Side-chain changes in a nanobody directed at a MaoC family dehydratase

The target is a MaoC family dehydratase from Burkholderiaceae: MPILLRGIDGIRAYAGFHLGKSGWVEIGQPTIDAFAAATDDRDALSVDPDEAARGPYGTTIAQNSLILAMVPPMLHDVFLLEDVGLSRQCGIDRLRFLAPVPVNSCIRLDATLKWARAEIAGLRFTLECTIECDCTDLPALQADISYQVWPLACSGVGRVLAL

The starting nanobody, numbered sequentially along its chain, is: QVQLVESGGGLVQAGDSLRVSCAGSGFDASSYTMGWFRQAPGKEREFVASIKSSGLKYYADSVRGRFTISRDNAESMMYLQMNSLKPEDTAVYYCAAGQGLWGSLLSAEKVDYWGQGTQVTVSS

The two are predicted to dock like this:
């Protein structure tokens, strides 16, 4: 169950706390191929099984950019925002790709709300994100991902927003 | 009139495999996340696995590596292959469908449609 964070104050109340982990997502070849088709990122180690079999990993691997792109949807398992206006991703810091994600591995997101800081028109908060892979003890990805969020300008009608 | 009908439950021994199925009708499956929940006696209904219409699959920590979810959109079918079953997997398994959900976890309150459930019993 994702944690429900209500309004600017709900986000601020969790500063410094671990938010939780996502479910496990299987990264299959169809997903890798769809990302390649959408982005034209067709690295042979990702989309050419014969080349990848001869390569350093013995099988295809997910593109690093695909693993990063999976973070926003996986955050929906960790927390959801309610009673905020606009939110947007505004930065990624300390991004490291530490281990490959072989095809058919499962990945899981672990997220902590590192800090939240008031801004003139809202709040900026930073998540410490780690992508775990069931294929290794090393994380696939580590990054600090920042968001800006603005308060709901009128109306107290609540709703749930996903990042 | 949406219907979800589970089948394939039964009694098995620990270490065995079992496949449960869910047949759907009365809705456009292509716009739904389909999934499995389970409920053991005296416990809350818990998420097991889900699959997006795109084919992206999600698993609870307790079943990852042992269970495999799949779907056949043309036949409006969903399956859960359960391998290496444990007594802890004993529960009623429910098929579920929900719209507009991002991420892996269908919360029970966000599920639009439930099946009636199929009993899976794993003896030691």

All structures and binding outcomes described here are computed predictions, not measurements.

1. Relative to the starting template, the mutant with Lys57Arg and Tyr58Glu in CDR2 and Trp102Pro in CDR3 probably binds worse. Arg57 gains a salt bridge to target Glu26, but Glu58 places a negative charge beside target Asp77, which loses a hydrogen bond from binder Ser104. Pro102 trades packing on target His76 for a backbone hydrogen bond. Charge repulsion is a plausible cause, although it is not isolated.

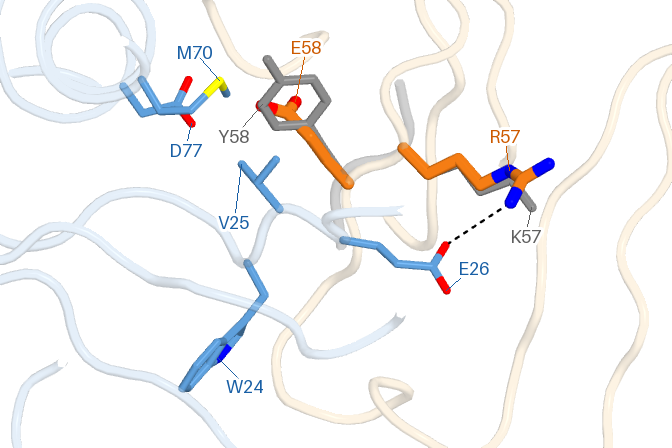
Tyr58Glu and Lys57Arg near target Val25, Glu26 and Asp77, with old side chains gray, new ones orange and target residues blue. Here and below, any dashes link polar atoms that lie close in one sampled model; the description keeps to bonds found in a majority of the models.

2. When Lys57Ser, Tyr58Phe and Leu105Ser are modeled together, the complex is greatly destabilized. In the template, Lys57, Tyr58 and Leu105 lie against target Glu26, Val25 and Asp77, respectively. The short serines may give up packing, but the mutant cannot be placed reliably enough to tell.

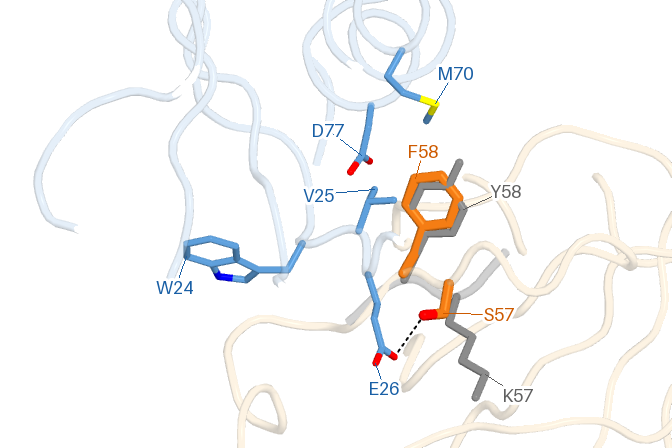
Lys57Ser and Tyr58Phe with target Val25, Glu26 and Asp77.

3. With Leu56Phe, Gly103Asp and Leu105Phe, predicted binding deteriorates sharply. The template's leucines rest on target Val25 and Asp77, while Gly103 grazes the target helix at Pro73, His76 and Asp77. Larger rings and another acid could crowd or repel this surface, though no dependable structure emerges to confirm it.

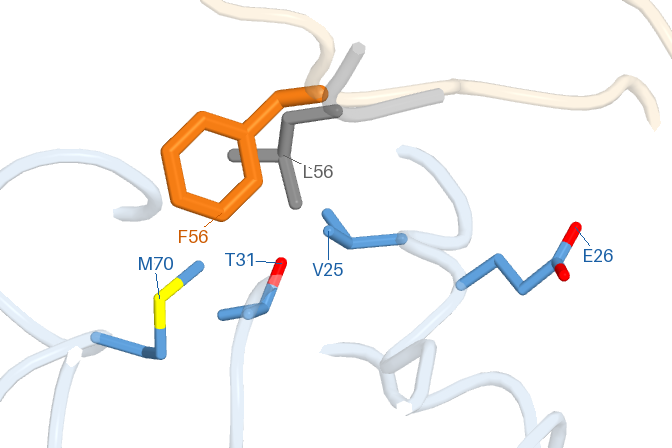
Leu56Phe with target Val25, Thr31 and Met70.

4. The complex bearing Tyr58Met, Leu101Gly and Ser107Tyr is likely tighter, and this mutant becomes the template. Where Ser107 only brushes target Met1, Tyr107 lies against Met1 and Pro2 and hydrogen-bonds to target Asp77, although binder Ser104 loses a bond to that residue. Met58 retains contact with target Val25, and position 101 remains unengaged. Tyrosine, offering both a ring and a hydroxyl, may account for the gain, but it is not tested alone.

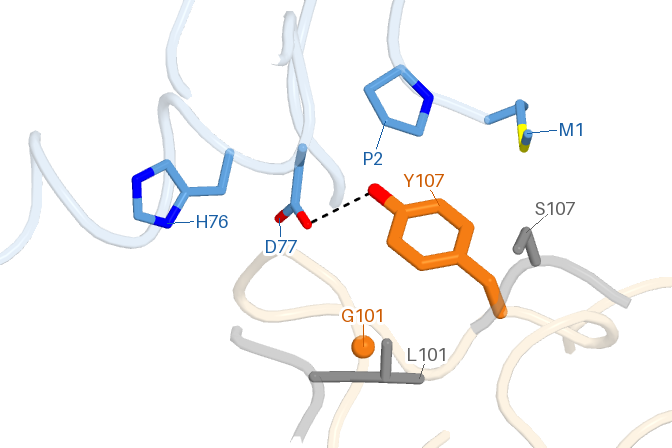
Ser107Tyr and Leu101Gly with target Met1, Pro2 and Asp77.

5. For Ser104Phe, in CDR3, predicted affinity rises, and the change is carried forward. The template's serine has no stable partner, whereas phenylalanine settles against target Val25, Met70, Pro73 and Met74 and makes a backbone hydrogen bond to Asp77. Covering this nonpolar patch between strand and helix probably supplies the benefit.

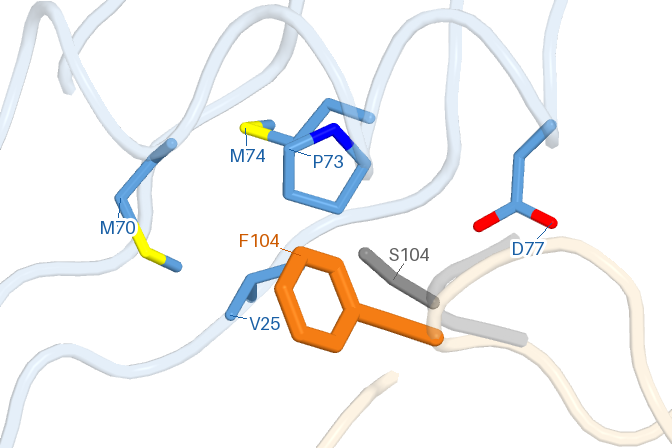
Ser104Phe with target Val25, Met70, Pro73, Met74 and Asp77.

6. Trp102Val is expected to make binding weaker. Tryptophan spans target Pro2, Leu80 and Val160 and forms a backbone hydrogen bond to His76, while valine merely rests on His76. Binder Leu105 also loses contact with target Gly23. The reduced coverage may matter in this template, or the branched valine may suit the loop poorly.

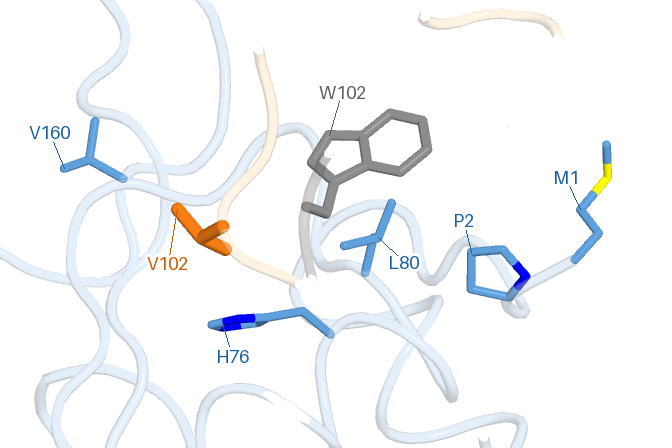
Trp102Val with target Pro2, His76, Leu80 and Val160.

7. Compared with the template, the CDR2 mutant Tyr59Met probably binds far worse. Tyr59 pairs with target Trp24 through a main-chain hydrogen bond, and the mutant yields no trustworthy arrangement. Since methionine could make the same bond, that contact does not explain the loss.

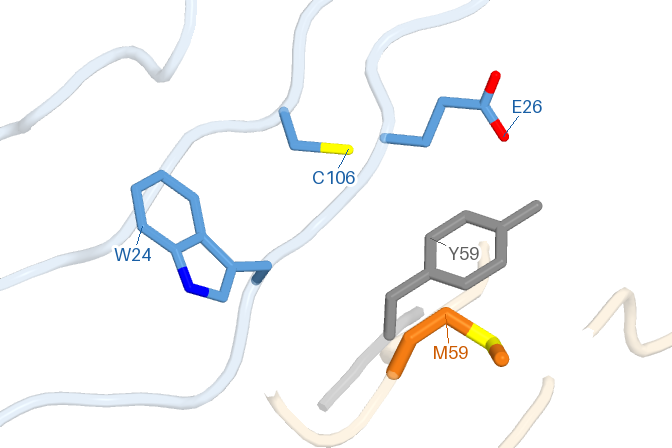
Tyr59Met with target Trp24, Glu26 and Cys106.

8. Modeling Tyr59Glu, Phe104Tyr and Leu105Phe gives a strongly destabilized complex, with the binder shifted. Tyr104 leaves the nonpolar patch for target Leu80, Leu81 and Glu82, Phe105 finds no lasting contact, and binder Lys57 separates from target Glu26. Glu59 keeps its main-chain bond. The added hydroxyl at 104 may be hard to bury, but removing Tyr59 could be damaging enough by itself.

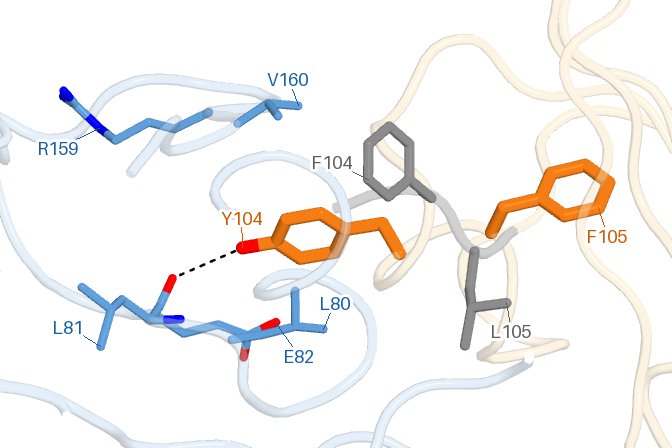
Phe104Tyr and Leu105Phe near target Leu80, Leu81 and Glu82, with the old binder superimposed on the new pose.

9. With Leu56Ala, in CDR2, predicted binding deteriorates severely. Leucine touches target Val25 in the template, and the shorter alanine may withdraw support from that contact or from its own loop. The mutant's position on the target is too uncertain to distinguish these possibilities.

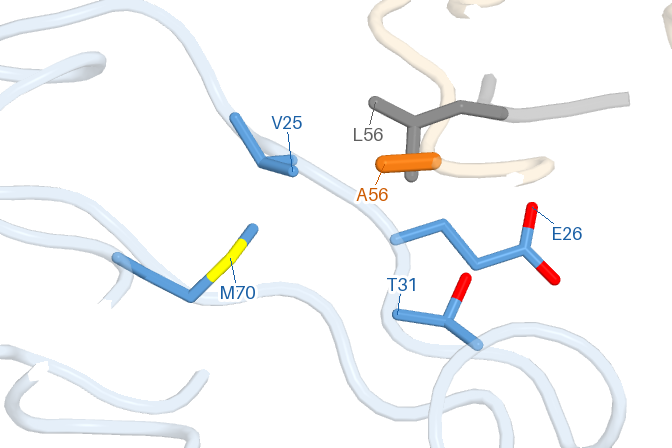
Leu56Ala with target Val25, Thr31 and Met70.

10. The complex bearing Leu105Gly is likely much tighter, and this mutant becomes the template. Glycine gives up leucine's packing on target Gly23 and Asp77 but keeps the backbone hydrogen bond to Asp77. Binder Trp102 exchanges its bond to target His76 for packing and leaves Val160, while binder Leu56 leaves target Val25. These contacts do not explain so large a gain; glycine may instead relieve strain in CDR3.

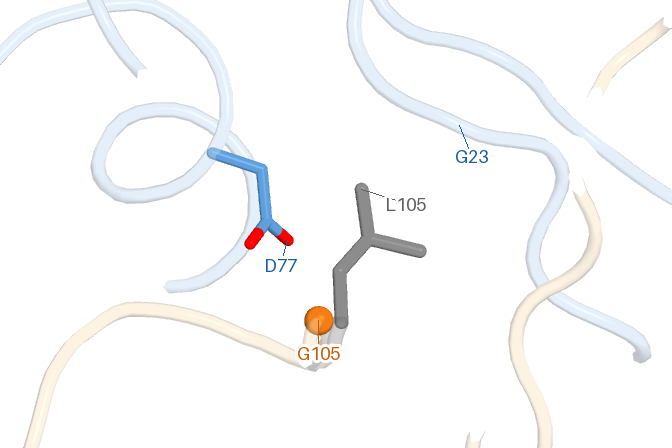
Leu105Gly with target Gly23 and Asp77.

11. For Met58Phe, Trp102Thr and Tyr107Asp, predicted affinity falls steeply. Phe58 adds contact with target Asp77, but Thr102 scarcely reaches target His76, and Asp107 loses tyrosine's hold on target Met1, Pro2 and Asp77. The backbone bonds from binder Phe104 and Gly105 to Asp77 also disappear. CDR3 seems to loosen broadly, perhaps because it loses two aromatic side chains while gaining an acid.

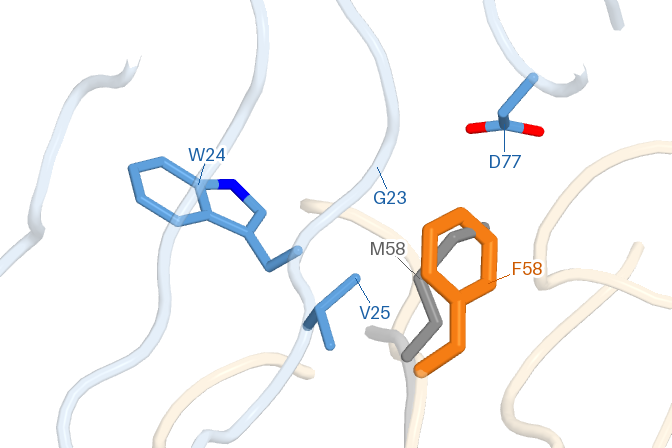
Met58Phe with target Gly23, Trp24, Val25 and Asp77.

12. Trp102Pro alone makes predicted binding about the same, and the template keeps tryptophan. Proline retains contact with target His76 but not Met1, Pro2 or Leu80. New packing by binder Leu56 on target Thr31 and by Met58 on target Asp77 may compensate, as may proline's rigidity. A large side chain at 102 therefore appears dispensable in this template.

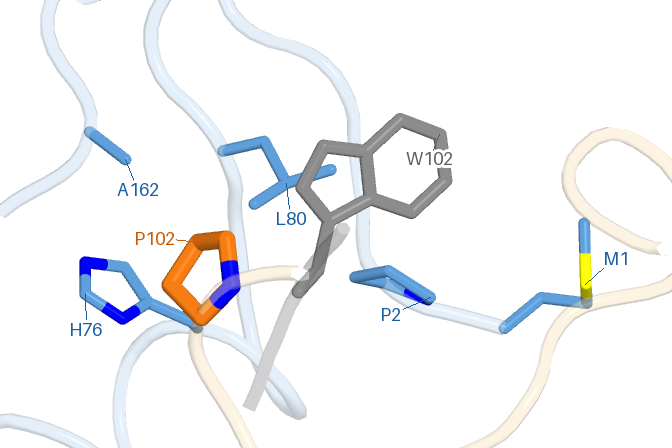
Trp102Pro with target Met1, Pro2, His76 and Leu80.

13. Relative to the template, the mutant with Lys57Met, Met58Phe and Tyr59Met probably binds far worse. The main-chain bonds to target Glu26 and Trp24 survive, and Phe58 again reaches target Asp77. Binder Arg64 and Trp102, however, lose packing on target Asp134 and His76, respectively. These modest differences hardly explain the result, which nonetheless agrees with that of Tyr59Met alone.

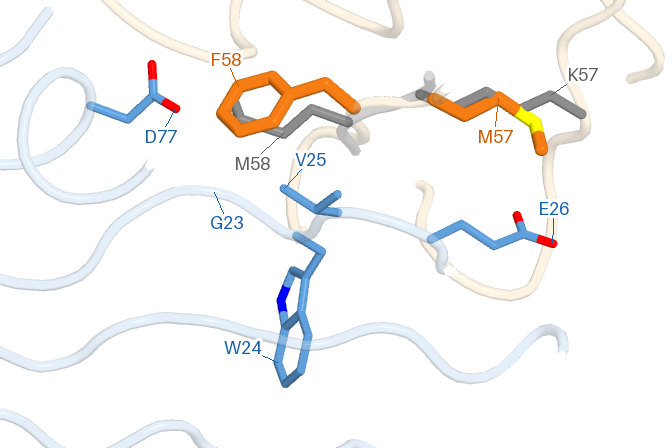
Met58Phe and Lys57Met with target Trp24, Val25, Glu26 and Asp77.

14. When Gly103His is modeled, the complex is destabilized. Neither residue does more than skim the target helix, yet with histidine, binder Phe104 and Gly105 lose their backbone bonds to target Asp77, and Met58 parts from target Trp24. Glycine probably permits a loop shape that presents the neighboring backbone to Asp77.

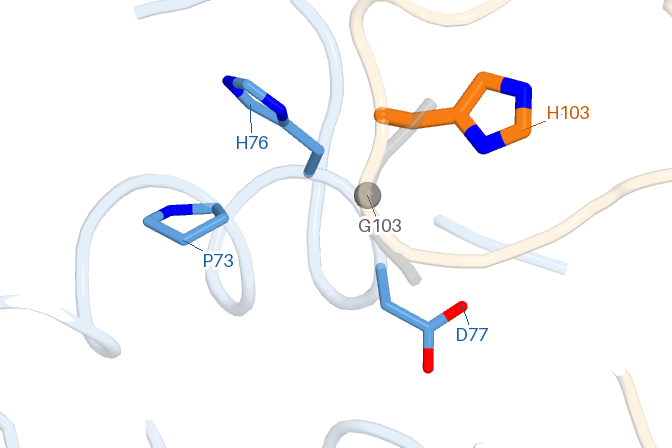
Gly103His with target Pro73, His76 and Asp77.

15. With Met58Arg, Gly103Leu and Glu109Trp, computed binding deteriorates greatly. Arg58 forms a salt bridge with target Asp77 but abandons Gly23, Trp24 and Val25. Trp109 contacts target Leu80 instead of Met1, and Leu103 only grazes Leu80. As in the previous replacement of Gly103, binder Phe104 and Gly105 lose their bonds to Asp77, and the new charge pair apparently cannot compensate.

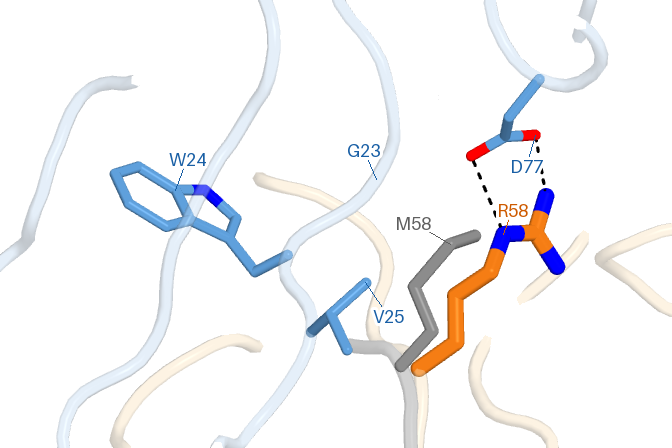
Met58Arg with target Gly23, Trp24, Val25 and Asp77.

16. The complex bearing Tyr59Gly is likely much looser than the template's. The main-chain bond to target Trp24 persists, and the only contact lost is between binder Arg64 and target Cys106. Because methionine also fares badly here, the tyrosine ring may brace CDR2 and the adjoining framework, a role the interface contacts do not reveal.

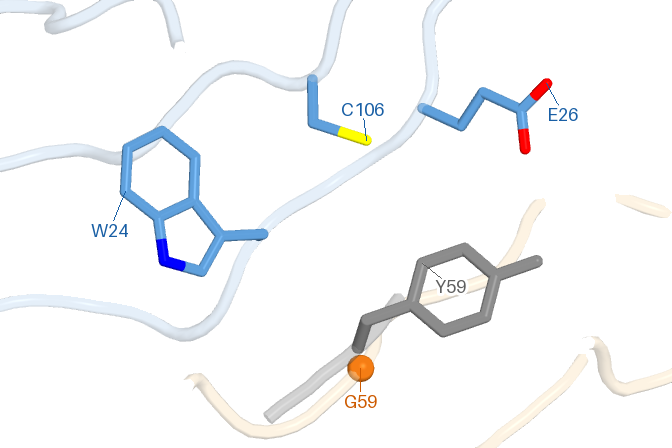
Tyr59Gly with target Trp24, Glu26 and Cys106.

The best design overall is mutant 10, which carries Tyr58Met, Leu101Gly, Ser104Phe, Leu105Gly and Ser107Tyr. It has a confidently modeled interface and is predicted to bind far better than the starting nanobody.

Its sequence is: QVQLVESGGGLVQAGDSLRVSCAGSGFDASSYTMGWFRQAPGKEREFVASIKSSGLKMYADSVRGRFTISRDNAESMMYLQMNSLKPEDTAVYYCAAGQGGWGFGLYAEKVDYWGQGTQVTVSS

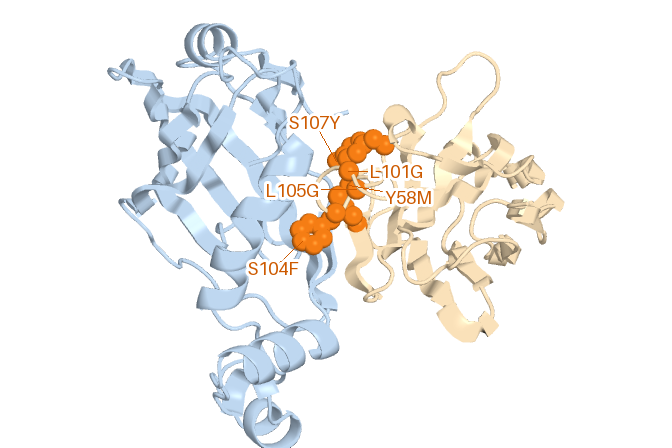
The final complex, with the target pale blue, the binder pale orange and side chains that differ from the start as orange spheres.

The predictions favor a binder that holds both the target's Trp24–Glu26 strand and the helix bearing Asp77. Along the strand, binder Lys57 and Tyr59 pair through the main chain and Met58 supplies nonpolar packing, while framework Asp61 and Arg64 form salt bridges with target Arg108 and Asp134. In CDR3, they favor a nonpolar ring at 104 for the patch around target Met70, and glycines at 103 and 105 to keep the backbone bonded to Asp77. Tyrosine at 107 appears to suit the target's N terminus, and position 102 accepts tryptophan or, in the final background, proline. The predictions disfavor replacing binder Tyr59 or Gly103, trimming Leu56 to alanine and placing valine at 102. Charged residues at 58 or an acid at 107 also look unfavorable, although that evidence comes only from combined changes.